Researcher: The target is ABC transporter G family member 23-like, from the fish group Euteleosteomorpha, in a sequence that may be only one domain of the protein. The binder is a nanobody of 122 residues. Both are numbered by simple count along the chain shown, not by an antibody scheme.

Target sequence: MATEAAAADDAATTGGPPEYTEMEEQLAEGRMKADEEAPPPSPGLGGSAIRCREVCRSYGELKVLNNLNLTVPQGQIYGLLGPSGCGKTTLLKCIVGTLKISRGHISVLGKPPAFPGHQVPGRMVGYMPQDLALYNEFTISDTLTFFGRIHGLSSKDTQARMDFLVDFLDLPQKSKLVRNLSGGQKRRVSLGAALLQNPQLLILDEPTVGVDPVLRAKIWQHLVEIVKTGKVSVVITTHYIEEARQANV

Starting nanobody: QVQLQESGGGLVQPGGSLTLSCAASGYTRSIIQSGWFRQAPGKENEGVAAIVIAIGKTTYADSVKGRFTISRDNAKDTVYLRMNSLKPEDTAIYYCASATQLANSRDEYDYWGQGTQVTVSS

Predicted complex (target, then binder):
Amino acid sequence: MATEAAAADDAATTGGPPEYTEMEEQLAEGRMKADEEAPPPSPGLGGSAIRCREVCRSYGELKVLNNLNLTVPQGQIYGLLGPSGCGKTTLLKCIVGTLKISRGHISVLGKPPAFPGHQVPGRMVGYMPQDLALYNEFTISDTLTFFGRIHGLSSKDTQARMDFLVDFLDLPQKSKLVRNLSGGQKRRVSLGAALLQNPQLLILDEPTVGVDPVLRAKIWQHLVEIVKTGKVSVVITTHYIEEARQANV
Amino acid sequence: QVQLQESGGGLVQPGGSLTLSCAASGYTRSIIQSGWFRQAPGKENEGVAAIVIAIGKTTYADSVKGRFTISRDNAKDTVYLRMNSLKPEDTAIYYCASATQLANSRDEYDYWGQGTQVTVSS
Repeated sequence: MATEAAAADDAATTGGPPEYTEMEEQLAEGRMKADEEAPPPSPGLGGSAIRCREVCRSYGELKVLNNLNLTVPQGQIYGLLGPSGCGKTTLLKCIVGTLKISRGHISVLGKPPAFPGHQVPGRMVGYMPQDLALYNEFTISDTLTFFGRIHGLSSKDTQARMDFLVDFLDLPQKSKLVRNLSGGQKRRVSLGAALLQNPQLLILDEPTVGVDPVLRAKIWQHLVEIVKTGKVSVVITTHYIEEARQANV
Repeated sequence: QVQLQESGGGLVQPGGSLTLSCAASGYTRSIIQSGWFRQAPGKENEGVAAIVIAIGKTTYADSVKGRFTISRDNAKDTVYLRMNSLKPEDTAIYYCASATQLANSRDEYDYWGQGTQVTVSS
């Protein structure tokens, strides 16, 4: 297996829940292998936030996802470990519903992604993509307000969430333009946008890259706290083995 | 599907004012951003003003800052361009455009009106 399943060989040294990692390479380099068993459901008694069955996605002749099976339990932080370019981003986009699969089935919060009225993509899912997709001409305030409004938060709720997130993520002044932010600051703004709507499912693509260890621990602790409610599920991609081992709580 | 209809164009003297309207119909809930573009004879199509619907943020071309104002009436799905202190160089066909995602350039706008002529001359 070409995934960080080699790094997950350490899973044999713990009694914790198995970590499922199945990723493909960049379009030119590889495919995801899909032979792993689904993990058991988390607390919350048999619910699954995401279920993928025999999922295939191709770009021309290149099969990026090849019969992928994945089950993400409800109410947990589920870690996806794998090398850069192994298809993690493609998988996340299919789960969110911004890319169509070629074959197979995906269920997200009980229905297929992009099912009419499901709000996936939409309010039900907070998505922090790898490519961030932020607008250079927006300030931080514009960015967070925009996401609050398109997801139907009141102005009062949006402001309260923004004030919390600016402090929590150590963001610079809200009046600062996105084009003037460092890459790490842009990532933290994107993470803030994903957290803003209080979604039932968070999908975070390498959210702590370029973040100092203190803030990384703070972010991780926050994710742990919100999944404890049993109402929030998190999928996080990381190449950092210690974060992957702390997932699935 | 969204359809856009401009109105309000015409002839005006230098220094005068004019307000353009752009009424949207169809599935207007898909519109994230609206803008005005213009095409003068012999020149390339250029962006004039844009507004991000959800937050009301506006942007303007340098040539019109302080003279033009873009605004939106959310209840009517109508976008306006109020043009003050008009100059002969503002003469152009003005087009309303809408995008279903945030747009940085003309190519990212999805729906276009037919255009309305604005002529500034004595």

How does the starting design sit?

Modeller: It sits on a patch made of a target loop, residues 133 to 138, and the neighbouring helices, up to Ile150. At the centre is the target's Phe146, touched by the binder's Ile32 in CDR1, Val52, Ala54 and Ile55 in CDR2, and Leu102 in CDR3. Ile55 also reaches the target's Phe138, Asp142 and Thr145. The binder's Lys57 forms a salt bridge with the target's Asp142. In CDR3, the backbone of Ala103 hydrogen-bonds to the target's Tyr135, which Leu102 and Asn104 also touch. Nothing here has been measured: the structures and the effects of every change are computed.

Researcher: Take A54D first. It puts a negative charge in CDR2, in place of a small nonpolar side chain. What happens?

Modeller: Predicted affinity rises, and A54D joins the template. Ala54 lies against the target's Phe146, whereas Asp54 lies against Arg149. Opposite charges may favour that new contact. The whole pose shifts too: the binder's Gln33 and Val52 now touch Tyr135, and Asn104 hydrogen-bonds to the backbone of Leu134, while Ile55 gives up Asp142 and Thr145. The gain can't be pinned on the charge alone.

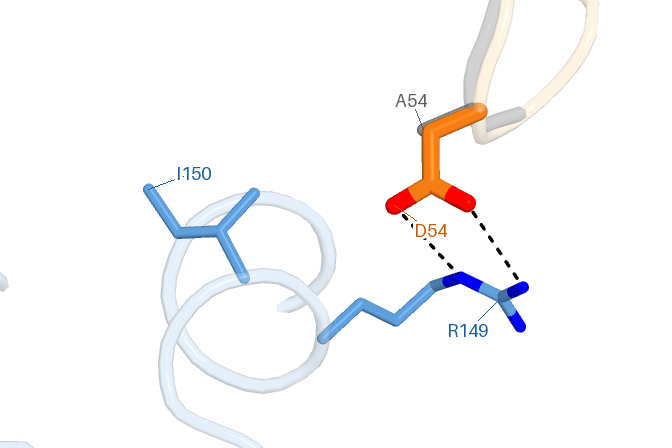
A54D, with the old alanine in gray, the new aspartate in orange and the target's Arg149 and Ile150 in blue; the old binder is laid onto the new pose. Dashes in these pictures mark polar contacts in a single prediction; only those that persist from model to model count as bonds in the text.

Researcher: Next door is Ile55, also in CDR2. What does I55P do to this template?

Modeller: The modelled interaction gets much weaker, and the template keeps Ile55. In the template, Ile55 rests on the target's Phe138. With proline, the prediction no longer settles on a reliable placement, so there are no new contacts to read. Proline's ring restricts the backbone, which may disturb the shape of the CDR2 loop.

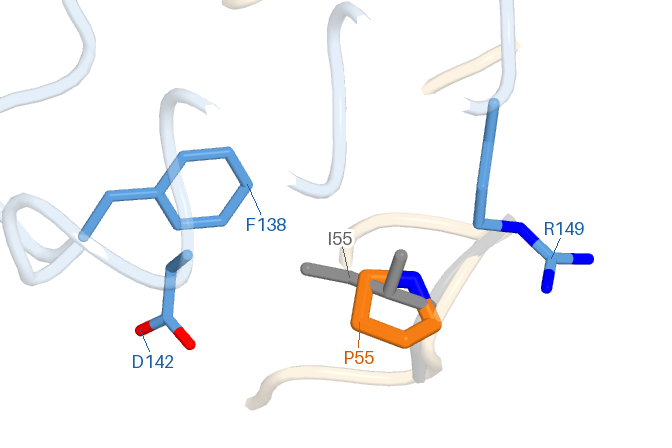
I55P, laid onto the earlier design's pose, with the target's Phe138, Asp142 and Arg149.

Researcher: And T59D, towards the end of the CDR2 region?

Modeller: Here too predicted affinity falls sharply, so Thr59 stays. Thr59 sits against the target's Glu137, and the aspartate variant has no dependable pose. A likely reason is charge: aspartate would bring a second negative group up to a glutamate.

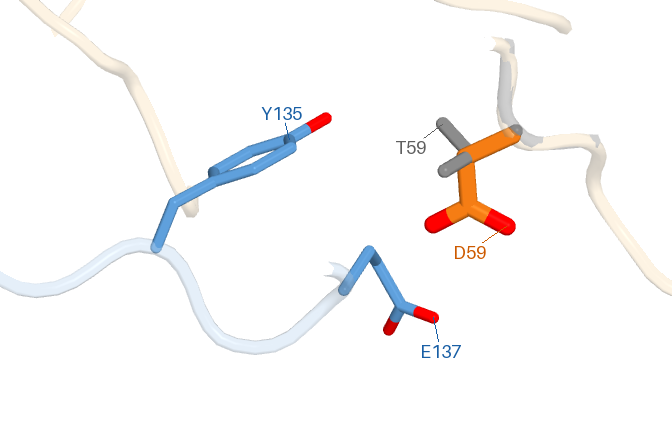
T59D, laid onto the earlier design's pose, with the target's Tyr135 and Glu137.

Researcher: I32V is a gentler change, trimming a nonpolar side chain in CDR1. How does it fare?

Modeller: Predicted affinity falls, though not drastically, and the template is unchanged. Both Ile32 and Val32 touch the target's Phe146. Valine is smaller, so it may cover that ring less well. The pose also shifts, and the binder's Asp54 loses its contact with Arg149.

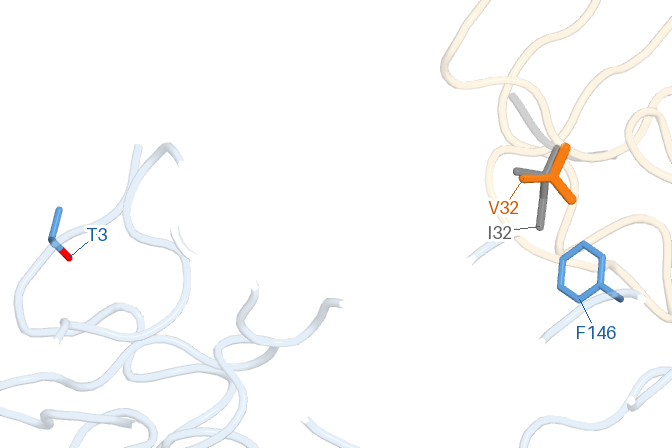
I32V, with the target's Thr3 and Phe146.

Researcher: Now two changes together, Q33M/I55L, one in CDR1 and one in CDR2. What does the pair do?

Modeller: The modelled interaction gets stronger, and both changes enter the template. Met33 keeps the contact that Gln33 has with the target's Tyr135. Position 55 changes more: Ile55 touches only Phe138, while Leu55 touches Phe138, Asp142, Phe146 and Arg149. Thr59 also gains a contact with Tyr135 as the pose shifts. The wider nonpolar contact at 55 may help, but with the two changes made together, neither can claim the gain.

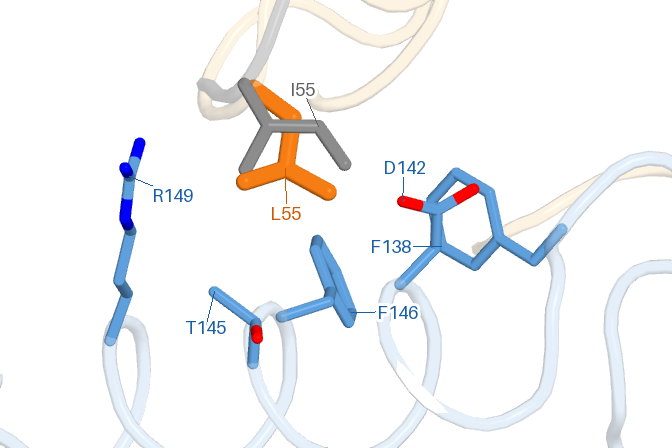
I55L, from the paired design, with the target's Phe138, Asp142, Thr145, Phe146 and Arg149.

Researcher: Moving to CDR3, what about L102Y, which swaps a nonpolar side chain for an aromatic one with a hydroxyl group?

Modeller: Predicted affinity drops steeply, and Leu102 is retained. Leu102 lies among the target's Tyr135, Phe138 and Phe146. In the variant, the binder moves to another part of the target, where Tyr102 touches Tyr59, Leu62 and Val64 and its backbone hydrogen-bonds to the target's Arg57. Tyrosine's added bulk and polar hydroxyl may suit the original pocket poorly.

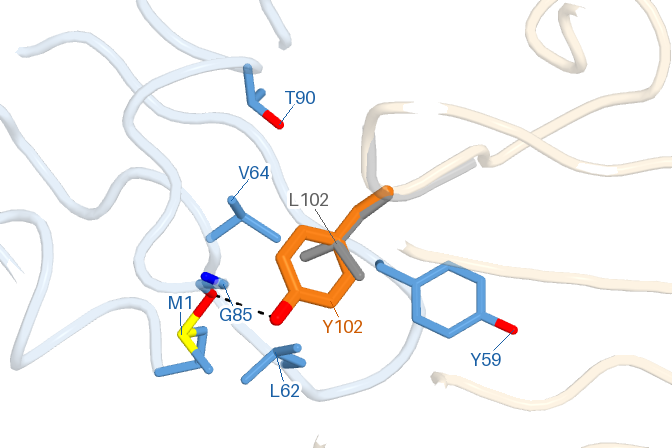
L102Y, with the old binder laid onto the new pose, and the target's Met1, Tyr59, Leu62, Val64, Gly85 and Thr90.

Researcher: Then compare L102F, which is aromatic but has no hydroxyl.

Modeller: Predicted affinity is essentially unchanged, so the template stays as it is. Phe102 keeps all three of leucine's contacts, with Tyr135, Phe138 and Phe146, and adds the target's Leu134 and Phe147. Against that, Thr59 loses Tyr135. Since phenylalanine is tolerated, an aromatic ring alone is not the problem here; tyrosine's hydroxyl becomes the likelier suspect.

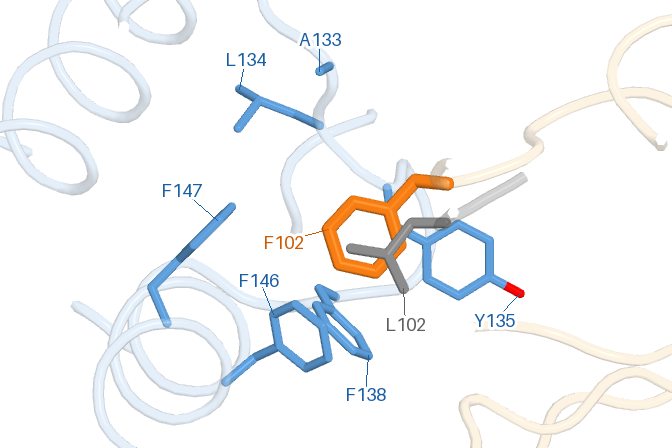
L102F, with the target's Ala133, Leu134, Tyr135, Phe138, Phe146 and Phe147.

Researcher: What if tyrosine at 102 is combined with a charge at 55, as L55D/L102Y?

Modeller: The modelled interaction gets weaker, and neither change is kept. Again the binder sits elsewhere, with Tyr102 near the target's Tyr59, Leu62, Val64 and Cys86, and its backbone bonded to Arg57. Asp55 has no steady contact, whereas Leu55 has four in the template. L102Y alone also moves the binder away, so this pair says little about aspartate at 55 by itself.

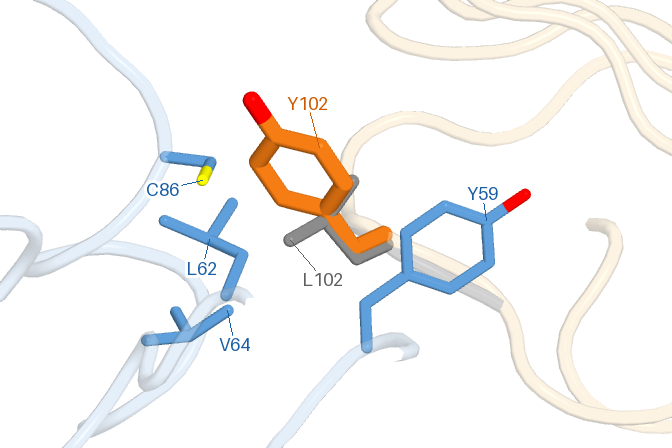
L102Y, from the paired design, with the old binder laid onto the new pose, and the target's Tyr59, Leu62, Val64 and Cys86.

Researcher: Try L55V alone, then: still nonpolar, but shorter.

Modeller: Predicted affinity falls, and Leu55 remains. Val55 holds on to the target's Phe138 and Phe146 but loses Asp142 and Arg149. The smaller side chain probably reaches less of the surface. The neighbouring Asp54 also loses its contact and salt bridge with Arg149.

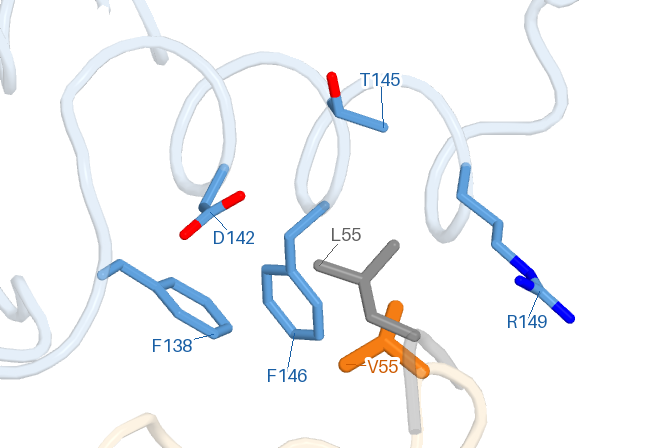
L55V, with the target's Phe138, Asp142, Thr145, Phe146 and Arg149.

Researcher: Back in CDR3, what does N104V do? It replaces a polar side chain with a nonpolar one of similar size.

Modeller: It weakens the modelled interaction severely, so Asn104 stays. The asparagine side chain hydrogen-bonds to the backbone of the target's Leu134 and Asn136, and also lies against Tyr135. The valine variant has no trustworthy pose. Valine's side chain cannot form hydrogen bonds, which is the plainest explanation.

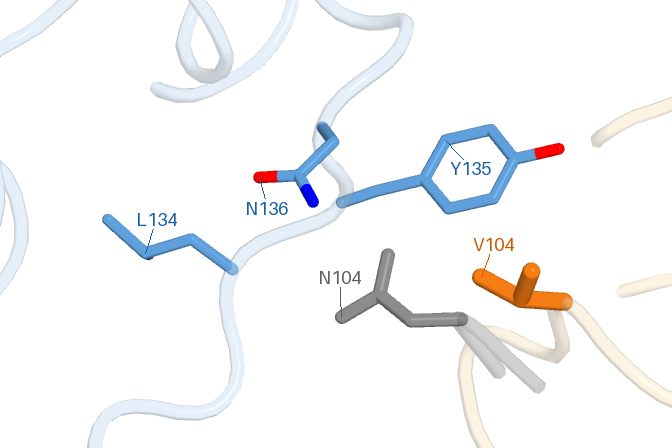
N104V, with the target's Leu134, Tyr135 and Asn136.

Researcher: Position 54 now carries aspartate. What does D54A do, putting the original alanine back?

Modeller: Predicted affinity rises, and alanine returns to the template. That costs a salt bridge and a backbone hydrogen bond, both with the target's Arg149. In exchange, Ala54 lies on Phe146 and Leu55 adds Thr145. Small, nonpolar alanine may simply suit the aromatic ring better. Yet aspartate is favoured on the starting design, before Q33M/I55L, so the preference depends on the surroundings, and the contacts don't fully explain the reversal.

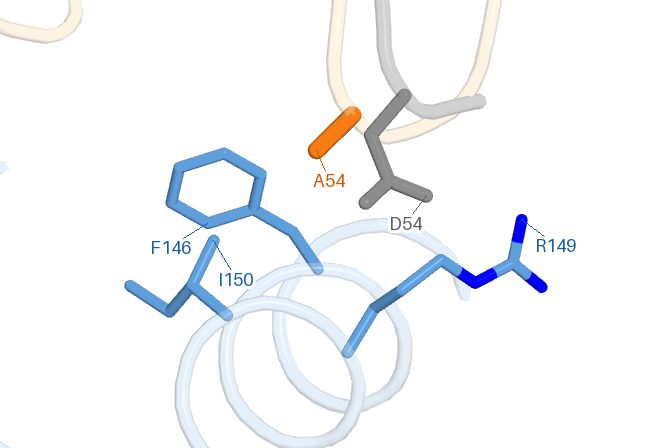
D54A, with the target's Phe146, Arg149 and Ile150.

Researcher: With alanine back at 54, does L55P behave any differently from the earlier proline?

Modeller: No, predicted affinity again falls heavily, and the template keeps Leu55. This time there is a pose to read: Pro55 touches only the target's Phe146, where Leu55 also reaches Phe138, Asp142, Thr145 and Arg149. Ala54 loses Phe146 as well. A rigid ring that disturbs the loop would fit both proline results.

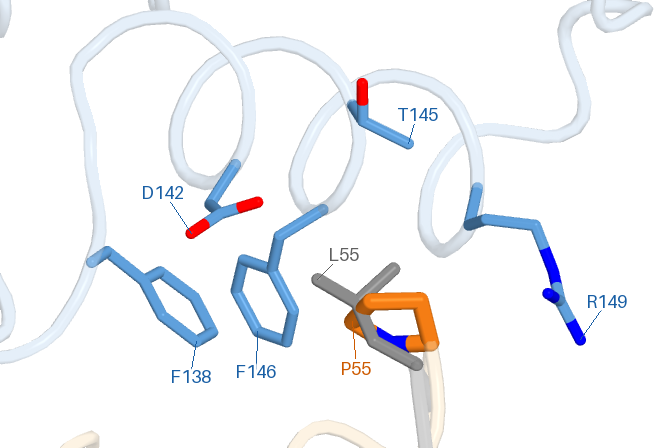
L55P, with the target's Phe138, Asp142, Thr145, Phe146 and Arg149.

Researcher: What about L55I/G56E, which restores isoleucine at 55 and adds a negative charge beside it?

Modeller: Predicted affinity barely moves, and neither change is adopted. Ile55 touches the same five target residues as Leu55, while position 56 has no steady contact with either glycine or glutamate. Leucine and isoleucine are similar in size and polarity, so they may be interchangeable here, although the paired change leaves that unproven.

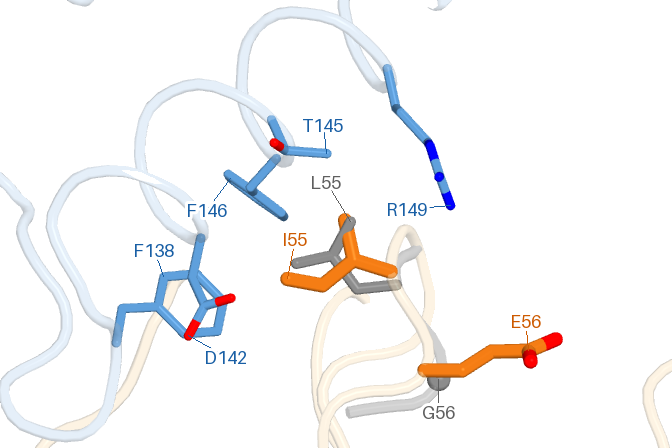
L55I/G56E, with the target's Phe138, Asp142, Thr145, Phe146 and Arg149.

Researcher: And G56D on its own?

Modeller: The modelled interaction stays about as strong, and Gly56 is kept. Neither glycine nor aspartate holds a steady contact with the target, which fits the flat result.

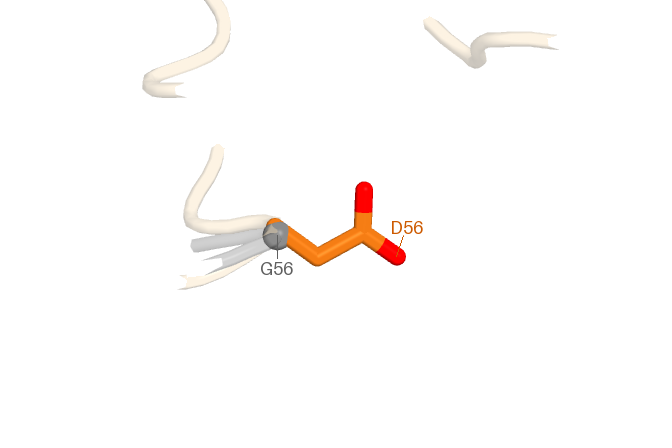
G56D, where no target residue is close enough to be drawn.

Researcher: R29S removes a positive charge from CDR1. Does that matter?

Modeller: Hardly: predicted affinity holds level, and Arg29 stays in the template. Neither side chain has a steady target contact. Leu55 does lose its contact with the target's Arg149, but with no visible penalty.

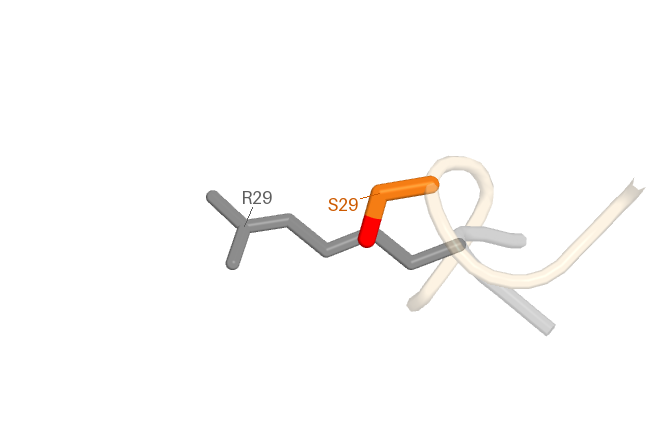
R29S, where no target residue is close enough to be drawn.

Researcher: And Q101S, in CDR3 just before Leu102?

Modeller: No real difference in predicted affinity, so Gln101 remains. Glutamine and the shorter serine both lack steady contacts with the target, so little seems to be at stake.

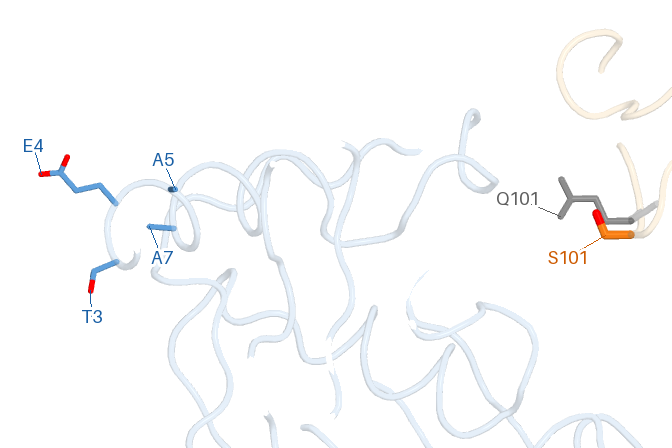
Q101S, with the target's Thr3, Glu4, Ala5 and Ala7 nearby.

Researcher: Which design comes out on top overall?

Modeller: The template left by D54A. It differs from the starting nanobody only by Q33M/I55L, and its predicted affinity is far higher.

Final nanobody: QVQLQESGGGLVQPGGSLTLSCAASGYTRSIIMSGWFRQAPGKENEGVAAIVIALGKTTYADSVKGRFTISRDNAKDTVYLRMNSLKPEDTAIYYCASATQLANSRDEYDYWGQGTQVTVSS

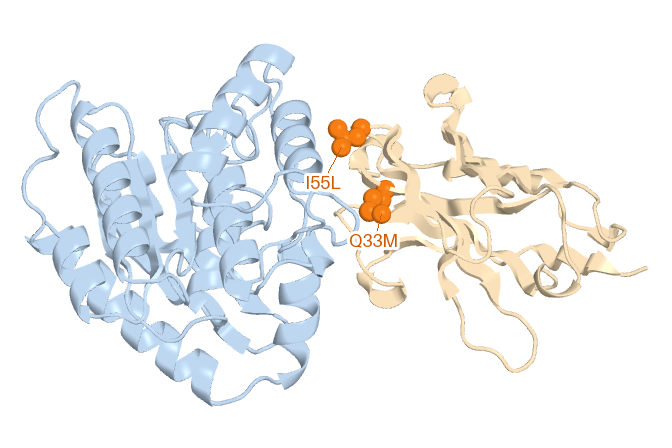
The whole final complex, target in pale blue and binder in pale orange, with the side chains that differ from the start as orange spheres.

Researcher: So what does this target want from a binder?

Modeller: The predictions favour a nonpolar surface over the target's Phe138 and Phe146, framed by a few well-placed polar contacts.

At 55, leucine serves well and isoleucine looks comparable; valine is weaker, and proline is best avoided. At 102, leucine or phenylalanine suits the pocket, but tyrosine doesn't. Isoleucine is preferred to valine at 32. Alanine fits 54 in the final setting, though aspartate helps on the starting design. Met33 touches Tyr135, but its own value is unresolved because it arrives with I55L.

Among the polar positions, Asn104 should keep its side-chain hydrogen bonds to the target's backbone; valine there is strongly disfavoured. Thr59 hydrogen-bonds to Tyr135 and sits beside Glu137, so a negative charge there is a poor choice. Lys57 pairs with Asp142 and Val52 lies on the aromatic patch; neither is varied, so keeping them is sensible but untested.

Positions 29, 56 and 101 tolerate the changes tried, and offer little predicted gain.